Target, a heavy metal transport/detoxification protein from Aquificaceae: MREIRLKVEGMTCQHCVQRVRTALLQVEGVSWVDVNLEEGTVTVKVEDNVPLESLREAIESYNYRVAGEV

Starting binder, a nanobody (VHH): QVQLVESGGGLVQAGGSLRLSCAASGSTDTLISEGWYRQAPGKERELVAAINYLRSSTYYADSVKGRFTISRDNAKNTVYLQMNSLKPEDTAVYYCAAQAADAFDDYWGQGTQVTVSS

Computed backbone of the complex, before any changes:
């Protein structure tokens, strides 16, 4: 089990929050997702064996950009 | 929408056990994950356990691993937190929260007090 915090660009409204959270919750091994719209961060509780790339792909499929881990 | 009602809190001696329940009602077919937060006086709220029903994955905070177990009864729309080997530092208000498709914010219960005496 680990916590990953990502900086995500392009999230501007509550629909962005809903979209990102729902997409990440559908990734196998993800248990909980917190989106902080003001900071532009996403915190994911996830199994140790889930690659960061799986999280990035889910987020970026909606035209947001994962700028890095924070 | 979704209403969450916690129950099962109370006073217990160190080493004892409690089982918390979180019953969900309303538009529950959109729920994906439920979790338990706790907040002790003067401390920040922390997520102690979560369960994702869609992908069958669970999370536990390091402070509760091996002592707490989260589970769900799908027929009852109820999530349980089994708390074993309780310690005084587990004393807190425990909150149920849920994450749903098509919701902007998490849903929250009102909280249930757990007090562990030495």
């Amino acid at each position: 089990m680990r916590e990953i915090r990502l900086k995500v660009e392009g999230m501007t409204c509550q629909h962005c929050v809903q979209r990102v959270r729902t997409a990440l919750l559908q990734v196998e091994g993800v248990s909980w997702v917190d989106v902080n719209l003001e900071e532009g961060t996403v915190t994911v509780k996830v199994e140790d064996n889930v690659p960061l790339e799986s999280l990035r792909e889910a987020i970026e499929s909606y035209n947001y950009r994962v700028a890095g881990e924070v | 929408q979704v209403q969450l009602v916690e129950s099962g809190g109370g006073l217990v001696q160190a080493g004892g056990s409690l089982r918390l329940s979180c019953a969900a009602s309303g538009s529950t077919d959109t729920l994906i994950s439920e979790g338990w937060y706790r907040q002790a006086p003067g401390k920040e709220r922390e997520l102690v356990a979560a369960i994702n029903y869609l992908r069958s994955s669970t999370y536990y905070a390091d402070s509760v691993k091996g002592r707490f177990t989260i589970s769900r009864d799908n027929a009852k729309n109820t999530v349980y937190l089994q708390m074993n080997s309780l310690k005084p530092e587990d004393t807190a208000v425990y909150y149920c929260a849920a994450q749903a498709a098509d919701a902007f914010d998490d849903y929250w219960g009102q909280g249930t007090q757990v007090t562990v005496s030495s």

The site spans a target helix from Q14 to Q26, the following loop, and strands bearing S31, W32 and K45. The binder's CDR3 lies along the helix, its CDR2 covers the loop, and framework and CDR residues surround target W32. Numbering is sequential along each chain and follows no antibody scheme.

All structures and changes in binding described here are computed, not measured. Each variant is built from and compared with the parent, the best design so far.

## Variant 1: A103S

In CDR3, A103 hydrogen bonds to target R21 through its backbone. For the A103S variant, the predicted affinity holds steady. Serine keeps that bond, which needs no particular side chain. The parent stays.

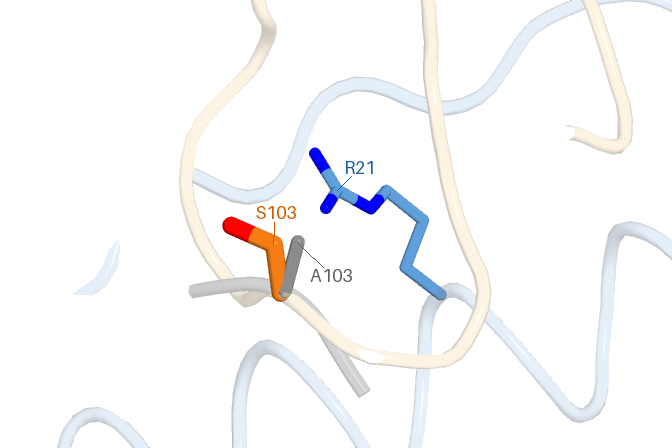
A103S beside target R21, with the old side chain gray, the new one orange and the target blue. The close-ups each come from a single predicted structure, whose polar contacts are dashed; a bond that most other predictions lack is treated as absent in the text.

## Variant 2: R55F+A101S+F104S

R55 in CDR2 rests against target Q26 and E28 and hydrogen bonds to the Q26 backbone. In CDR3, A101 grazes target T22, and F104 lies against target Q14, H15 and Q18. Together, the mutations are predicted to leave the binder holding the target more tightly, making this the new parent.

F55 covers target Q26, V27 and E28. S104 hydrogen bonds to target Q14 and also touches V17 and Q18. The binder's backbone gains bonds from S101 to target Q18 and from S104 and D105 to target R21, but loses one from T58 to target S31. Broader loop packing and a better seated CDR3 may both help, though no single mutation can be credited.

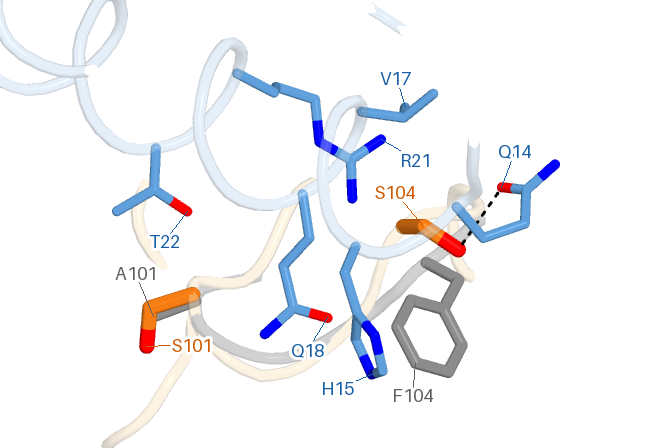
F104S and A101S with target Q14, H15, V17, Q18, R21 and T22.

## Variant 3: S57G+A98S+S104N

S57 in CDR2 touches target G29 and hydrogen bonds to its backbone. In CDR3, A98 skims target W32, while S104 engages the helix. In the model, the combination disfavors complex formation, and it is dropped.

G57 loses the G29 contacts, and S98 remains peripheral. N104 gives up the bond to target Q14 and the packing against V17 and Q18. Either set of losses could explain the decline.

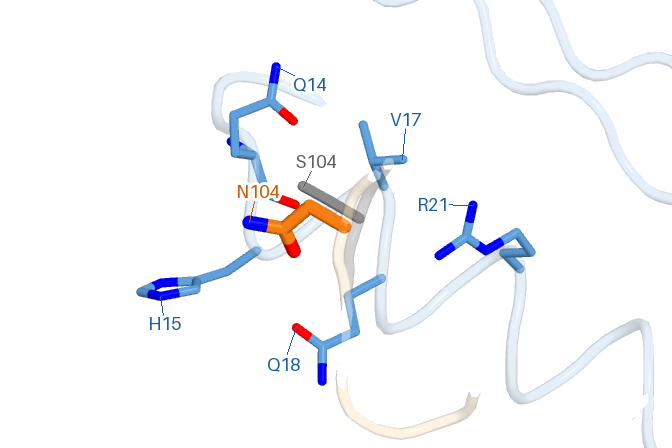
S104N with target Q14, H15, V17, Q18 and R21.

## Variant 4: S57K

This mutation replaces only the serine bonded to target G29. Once S57K is in the sequence, affinity is expected to be much lower, so the parent stays.

Lysine forms a salt bridge with target E47 but leaves G29. A flexible surface charge pair is apparently a poor exchange for a short side chain fitted to the loop.

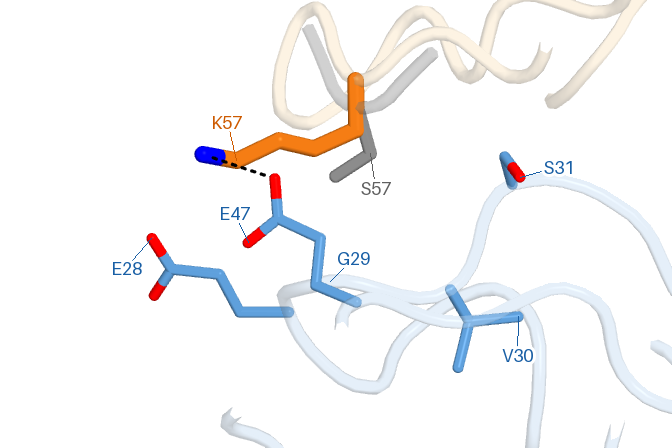
S57K with target E28 through S31 and E47.

## Variant 5: I32L+S33A+F55A

In CDR1, I32 touches target L25, while S33 meets target W32 and hydrogen bonds to the S31 backbone. F55 covers target Q26 through E28. The triple change decreases the binder's computed affinity and is not kept.

L32 adds contact with target T22, and A33 with target L25, but A33 loses the serine's bond and A55 hardly reaches the loop. CDR3 backbone bonds also rearrange. Removing the aromatic ring is a plausible cause, although this variant does not isolate it.

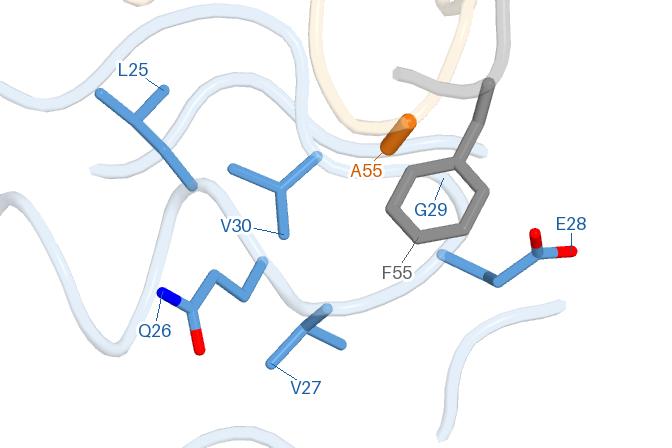
F55A with target L25 through V30.

## Variant 6: S33A

Now only S33 changes, the residue lying against target W32 and bonded to target S31. For the S33A variant, the modelled affinity stays about level, and the parent remains.

Alanine retains the W32 contact, and binder N52 gains one with target S31. The serine's hydrogen bond seems dispensable, which points toward the other mutations, or their combination, in variant 5.

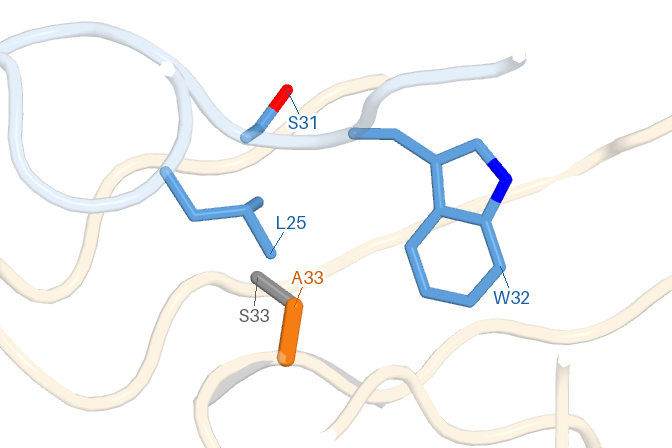
S33A with target L25, S31 and W32.

## Variant 7: S33D

The same serine, beside target S31 and W32, becomes aspartate. S33D is predicted to leave the binder holding the target far less tightly and is discarded.

The complex cannot be modelled reliably, so new contacts are unknown. Since alanine is tolerated, the likely problem is fitting a larger, charged group against tryptophan and backbone, away from water.

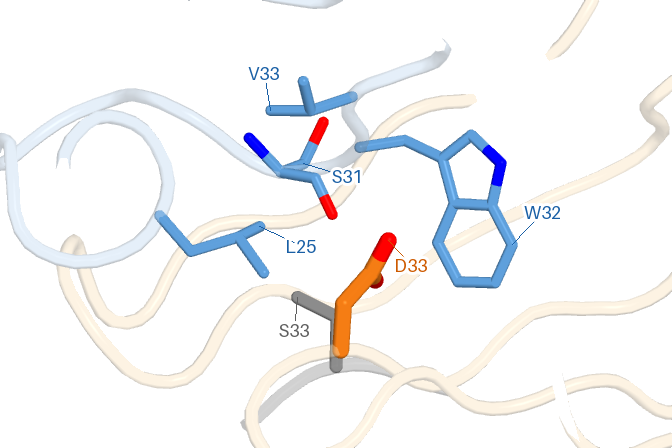
S33D laid onto the parent's pose, with target L25, S31, W32 and V33.

## Variant 8: Y59W

Y59 in CDR2 leans on target M1 and K45. According to the prediction, Y59W favors complex formation, and it joins the parent.

Tryptophan keeps both contacts, reaches target V46 and hydrogen bonds to the backbone of target R2. Target S31 also gains packing from binder A50 and a backbone bond from binder S57. The larger ring probably covers these strands more fully while supplying a useful hydrogen bond donor.

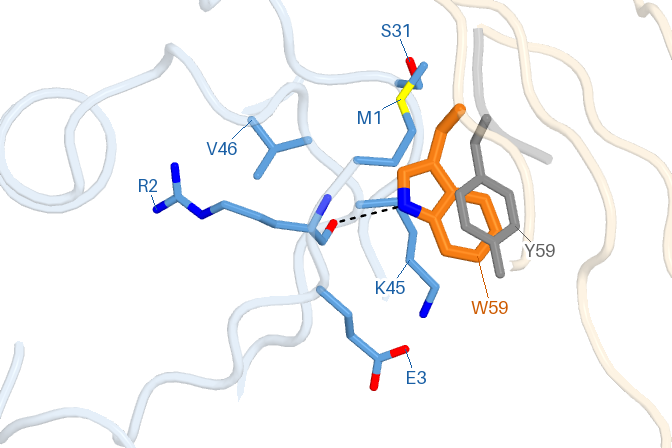
Y59W with target M1, R2, E3, S31, K45 and V46.

## Variant 9: A103S

In the updated parent, the A103 backbone still bonds to target R21. With A103S in the sequence, predicted affinity is essentially unchanged, and alanine stays.

The bond persists, and binder K65 picks up a contact with target M1. Again, position 103 appears to work mainly through its backbone.

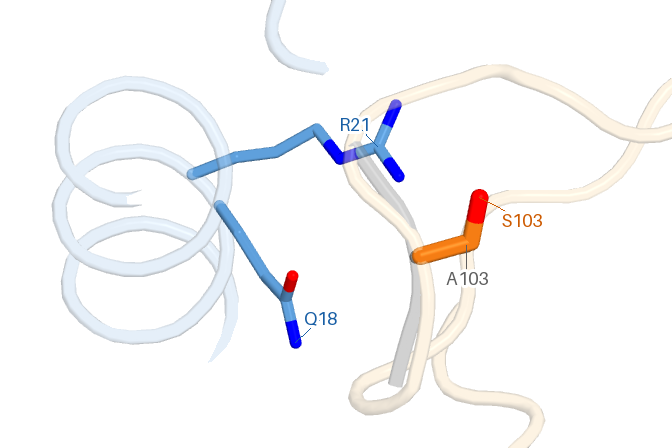
A103S with target Q18 and R21.

## Variant 10: I32E

I32 in CDR1 makes a hydrophobic contact with target L25. The I32E change increases the binder's predicted affinity and is carried forward.

Glutamate still touches L25 and adds packing and a hydrogen bond with target T22. Its carbon stem probably stands in for isoleucine while its tip finds a polar partner. Among other shifts, binder S33 trades its bond to target S31 for contact with L25, and binder A100 replaces D105 as a backbone partner of target R21.

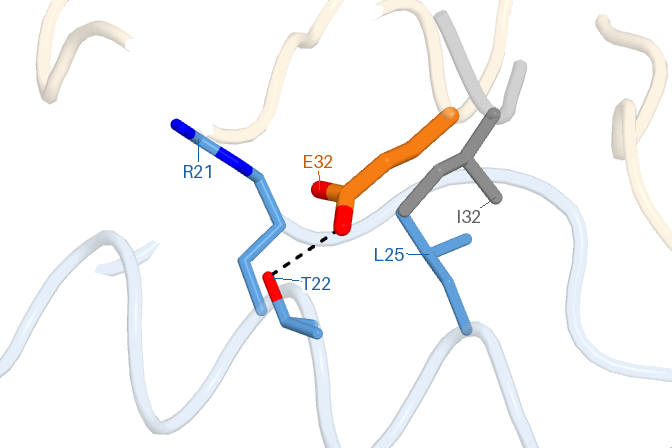
I32E with target R21, T22 and L25.

## Variant 11: S104Y

S104 hydrogen bonds to target Q14, touches V17 and Q18, and holds R21 through its backbone. For the S104Y variant, the computed affinity holds steady, so serine is retained.

Tyrosine preserves all these contacts and adds packing against Q14. The position seems to have room for a ring without rewarding the extra bulk.

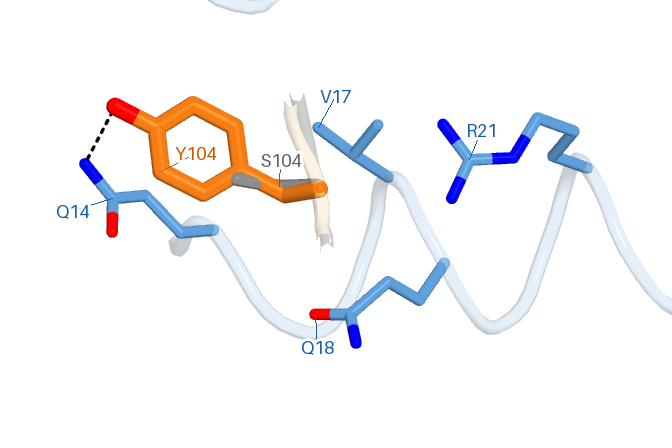
S104Y with target Q14, V17, Q18 and R21.

## Variant 12: E34R+A98N+A100V

E34 in CDR1 and A98 in CDR3 only brush target W32, whereas the A100 backbone bonds to target R21. These mutations are expected to leave binding much weaker, and none is kept.

R34 and N98 remain marginal, and V100 loses the R21 bond. Binder E32 stops packing against target T22, as does S104 against target V17 and Q18, although S33 regains its bond to target S31. The bulkier residues may together displace the loops from the helix.

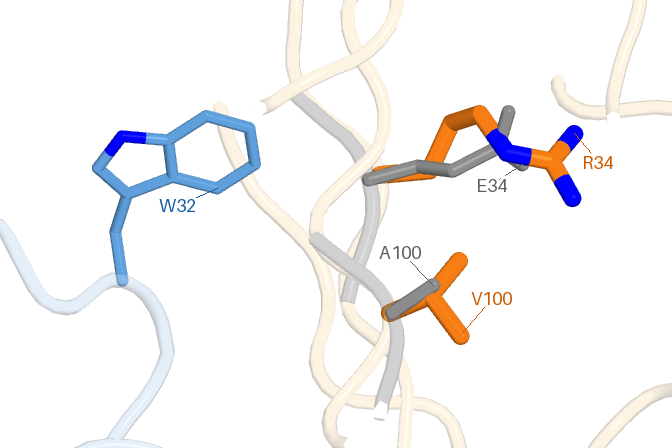
A100V and E34R with target W32.

## Variant 13: S57H

S57 now bonds to target S31 through its own backbone, besides holding target G29. S57H is predicted to disfavor complex formation, so the parent stands.

Histidine keeps the S31 bond, touches target E28 and G29, and hydrogen bonds to target E47. Like lysine, it loses the bond to the G29 backbone, and reaching E47 seemingly fails to compensate.

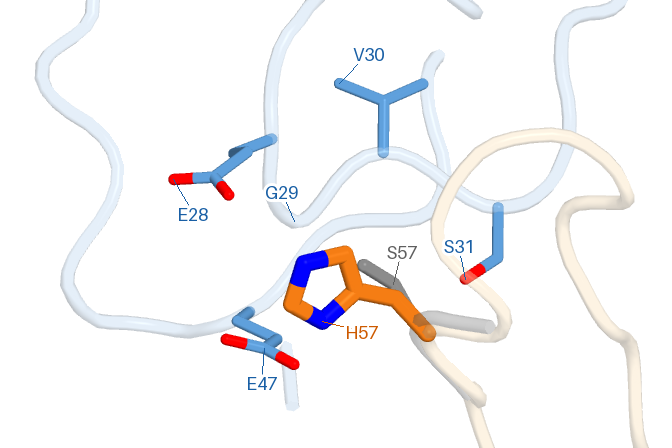
S57H with target E28 through S31 and E47.

## Variant 14: E34F+T58M+A97Y

A97 in CDR3 sits against target W32, which E34 only grazes. T58 in CDR2 lightly contacts target M1, S31 and E47. Once all three mutations are present, modelled affinity is far lower, and the variant is set aside.

Y97 still meets W32, while F34 and M58 hardly engage the target. However, binder Y37 loses its hydrogen bond to W32, and target S31 loses its A50 packing and S57 bond. The added bulk may distort the pocket around W32.

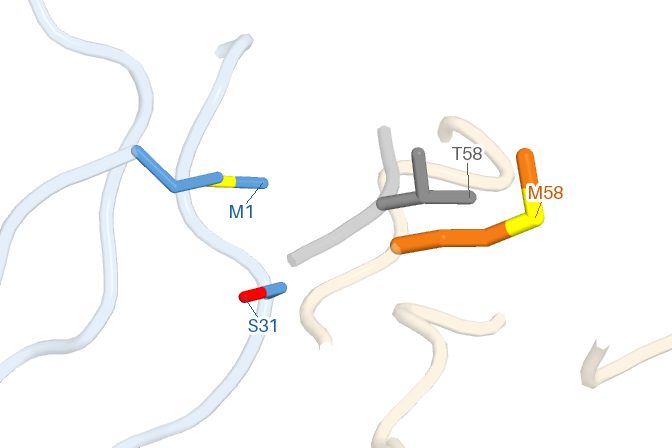
T58M with target M1 and S31.

## Variant 15: S101V

In this parent, S101 in CDR3 makes only glancing contact with target Q18 and T22. The S101V change does not appreciably alter predicted affinity and is not adopted.

Valine is equally peripheral, which may explain the tolerance. A salt bridge appears between binder E32 and target R21 without evident benefit.

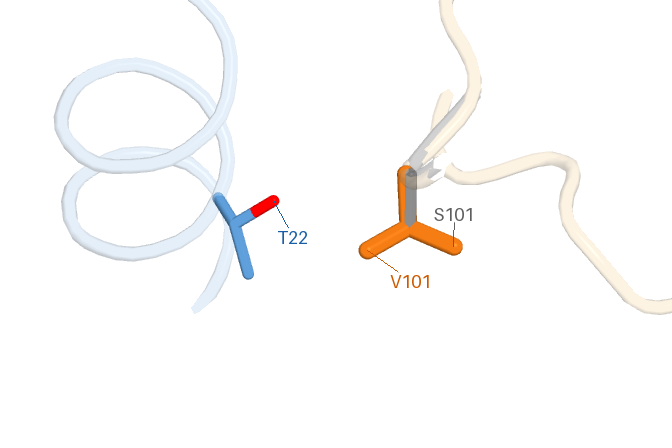
S101V with target T22.

## Variant 16: N52F

N52 in CDR2 hydrogen bonds to the backbone of target L25 and V30. For the N52F variant, the predicted affinity declines sharply, and asparagine stays.

No dependable pose emerges. Phenylalanine cannot make the bonds that bridge the two ends of the target loop, and it is probably too large for the space.

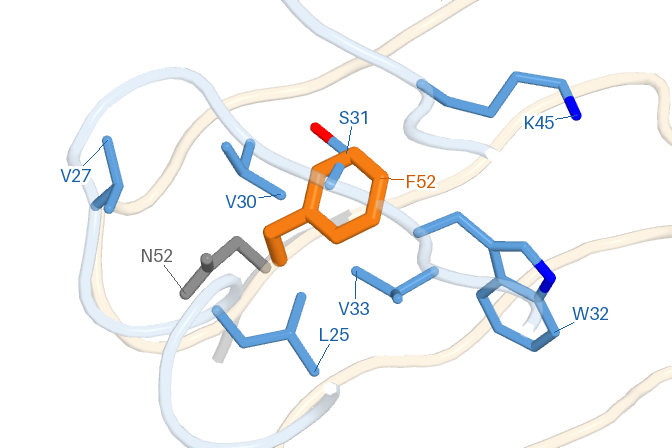
N52F laid onto the parent's pose, with target residues including L25, V30 and W32.

## Variant 17: N52D+W59I+A100R

N52 bridges target L25 and V30, W59 contacts target M1, R2, K45 and V46, and A100 bonds to target R21. The combination is predicted to leave the binder much more weakly bound and is rejected.

The binder's placement is uncertain, leaving only chemistry to suggest causes. Aspartate lacks asparagine's hydrogen bond donor, isoleucine offers less surface than tryptophan, and arginine brings positive charge near R21.

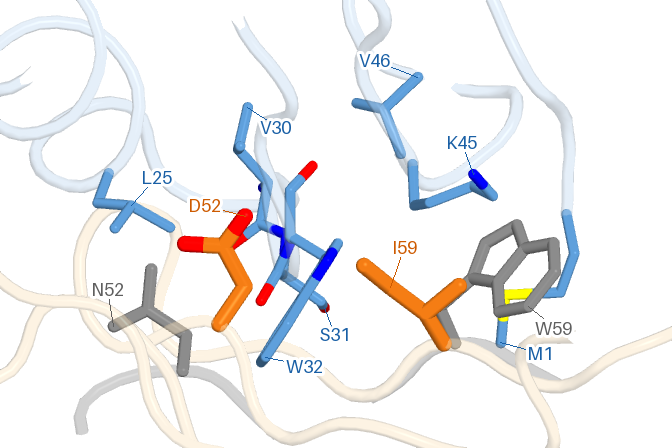
W59I and N52D laid onto the parent's pose, with target residues including M1, L25, V30, K45 and V46.

## Variant 18: S57D

Aspartate replaces the serine bonded to target G29 and S31. In the model, S57D strongly disfavors complex formation, so the parent is kept.

There is no reliable structure to inspect, but repulsion from target E28 and E47 is plausible. Taken with lysine and histidine, this suggests a position suited to a small, neutral side chain that can hydrogen bond.

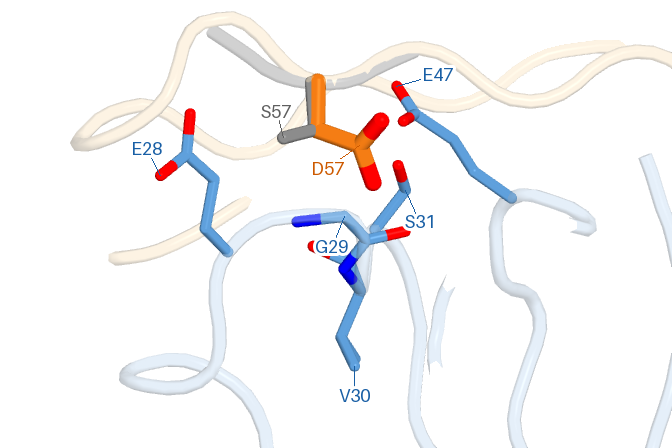
S57D laid onto the parent's pose, with target E28 through S31 and E47.

## What the predictions favor

The best design is variant 10, carrying I32E+R55F+Y59W+A101S+F104S. It is predicted to bind far better than the starting nanobody, and its interface is modelled with confidence.

Final sequence: QVQLVESGGGLVQAGGSLRLSCAASGSTDTLESEGWYRQAPGKERELVAAINYLFSSTWYADSVKGRFTISRDNAKNTVYLQMNSLKPEDTAVYYCAAQASDASDDYWGQGTQVTVSS

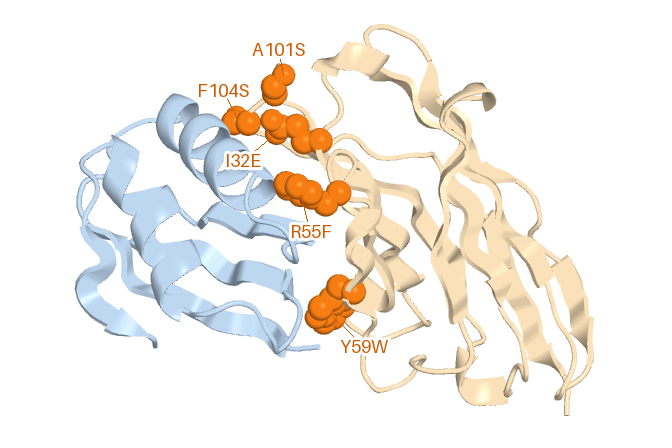
The final complex, with the target pale blue, the binder pale orange and the side chains that differ from the start as orange spheres.

At the center, target W32 is enclosed by binder S33, Y37, L47, A50, A97 and Q99. The predictions favor a small, uncharged residue at binder position 33. Added bulk at 34, 97 and 98 deserves caution, although that evidence comes only from combined mutations.

Along the target loop, they favor compact, neutral side chains that hydrogen bond to its backbone, namely binder N52 and S57. Aromatic residues flank this pair, with W59 supported by a single mutation and F55 only by combinations.

On the helix, they favor glutamate at binder position 32, reaching target T22 and L25, and a CDR3 whose backbone holds target R21. Serine and tyrosine serve equally at binder position 104, and 101 and 103 tolerate the modest changes tried. The clearest things to avoid are aspartate at 33, a bulky ring at 52, and large or charged residues at 57, even when they offer a new salt bridge.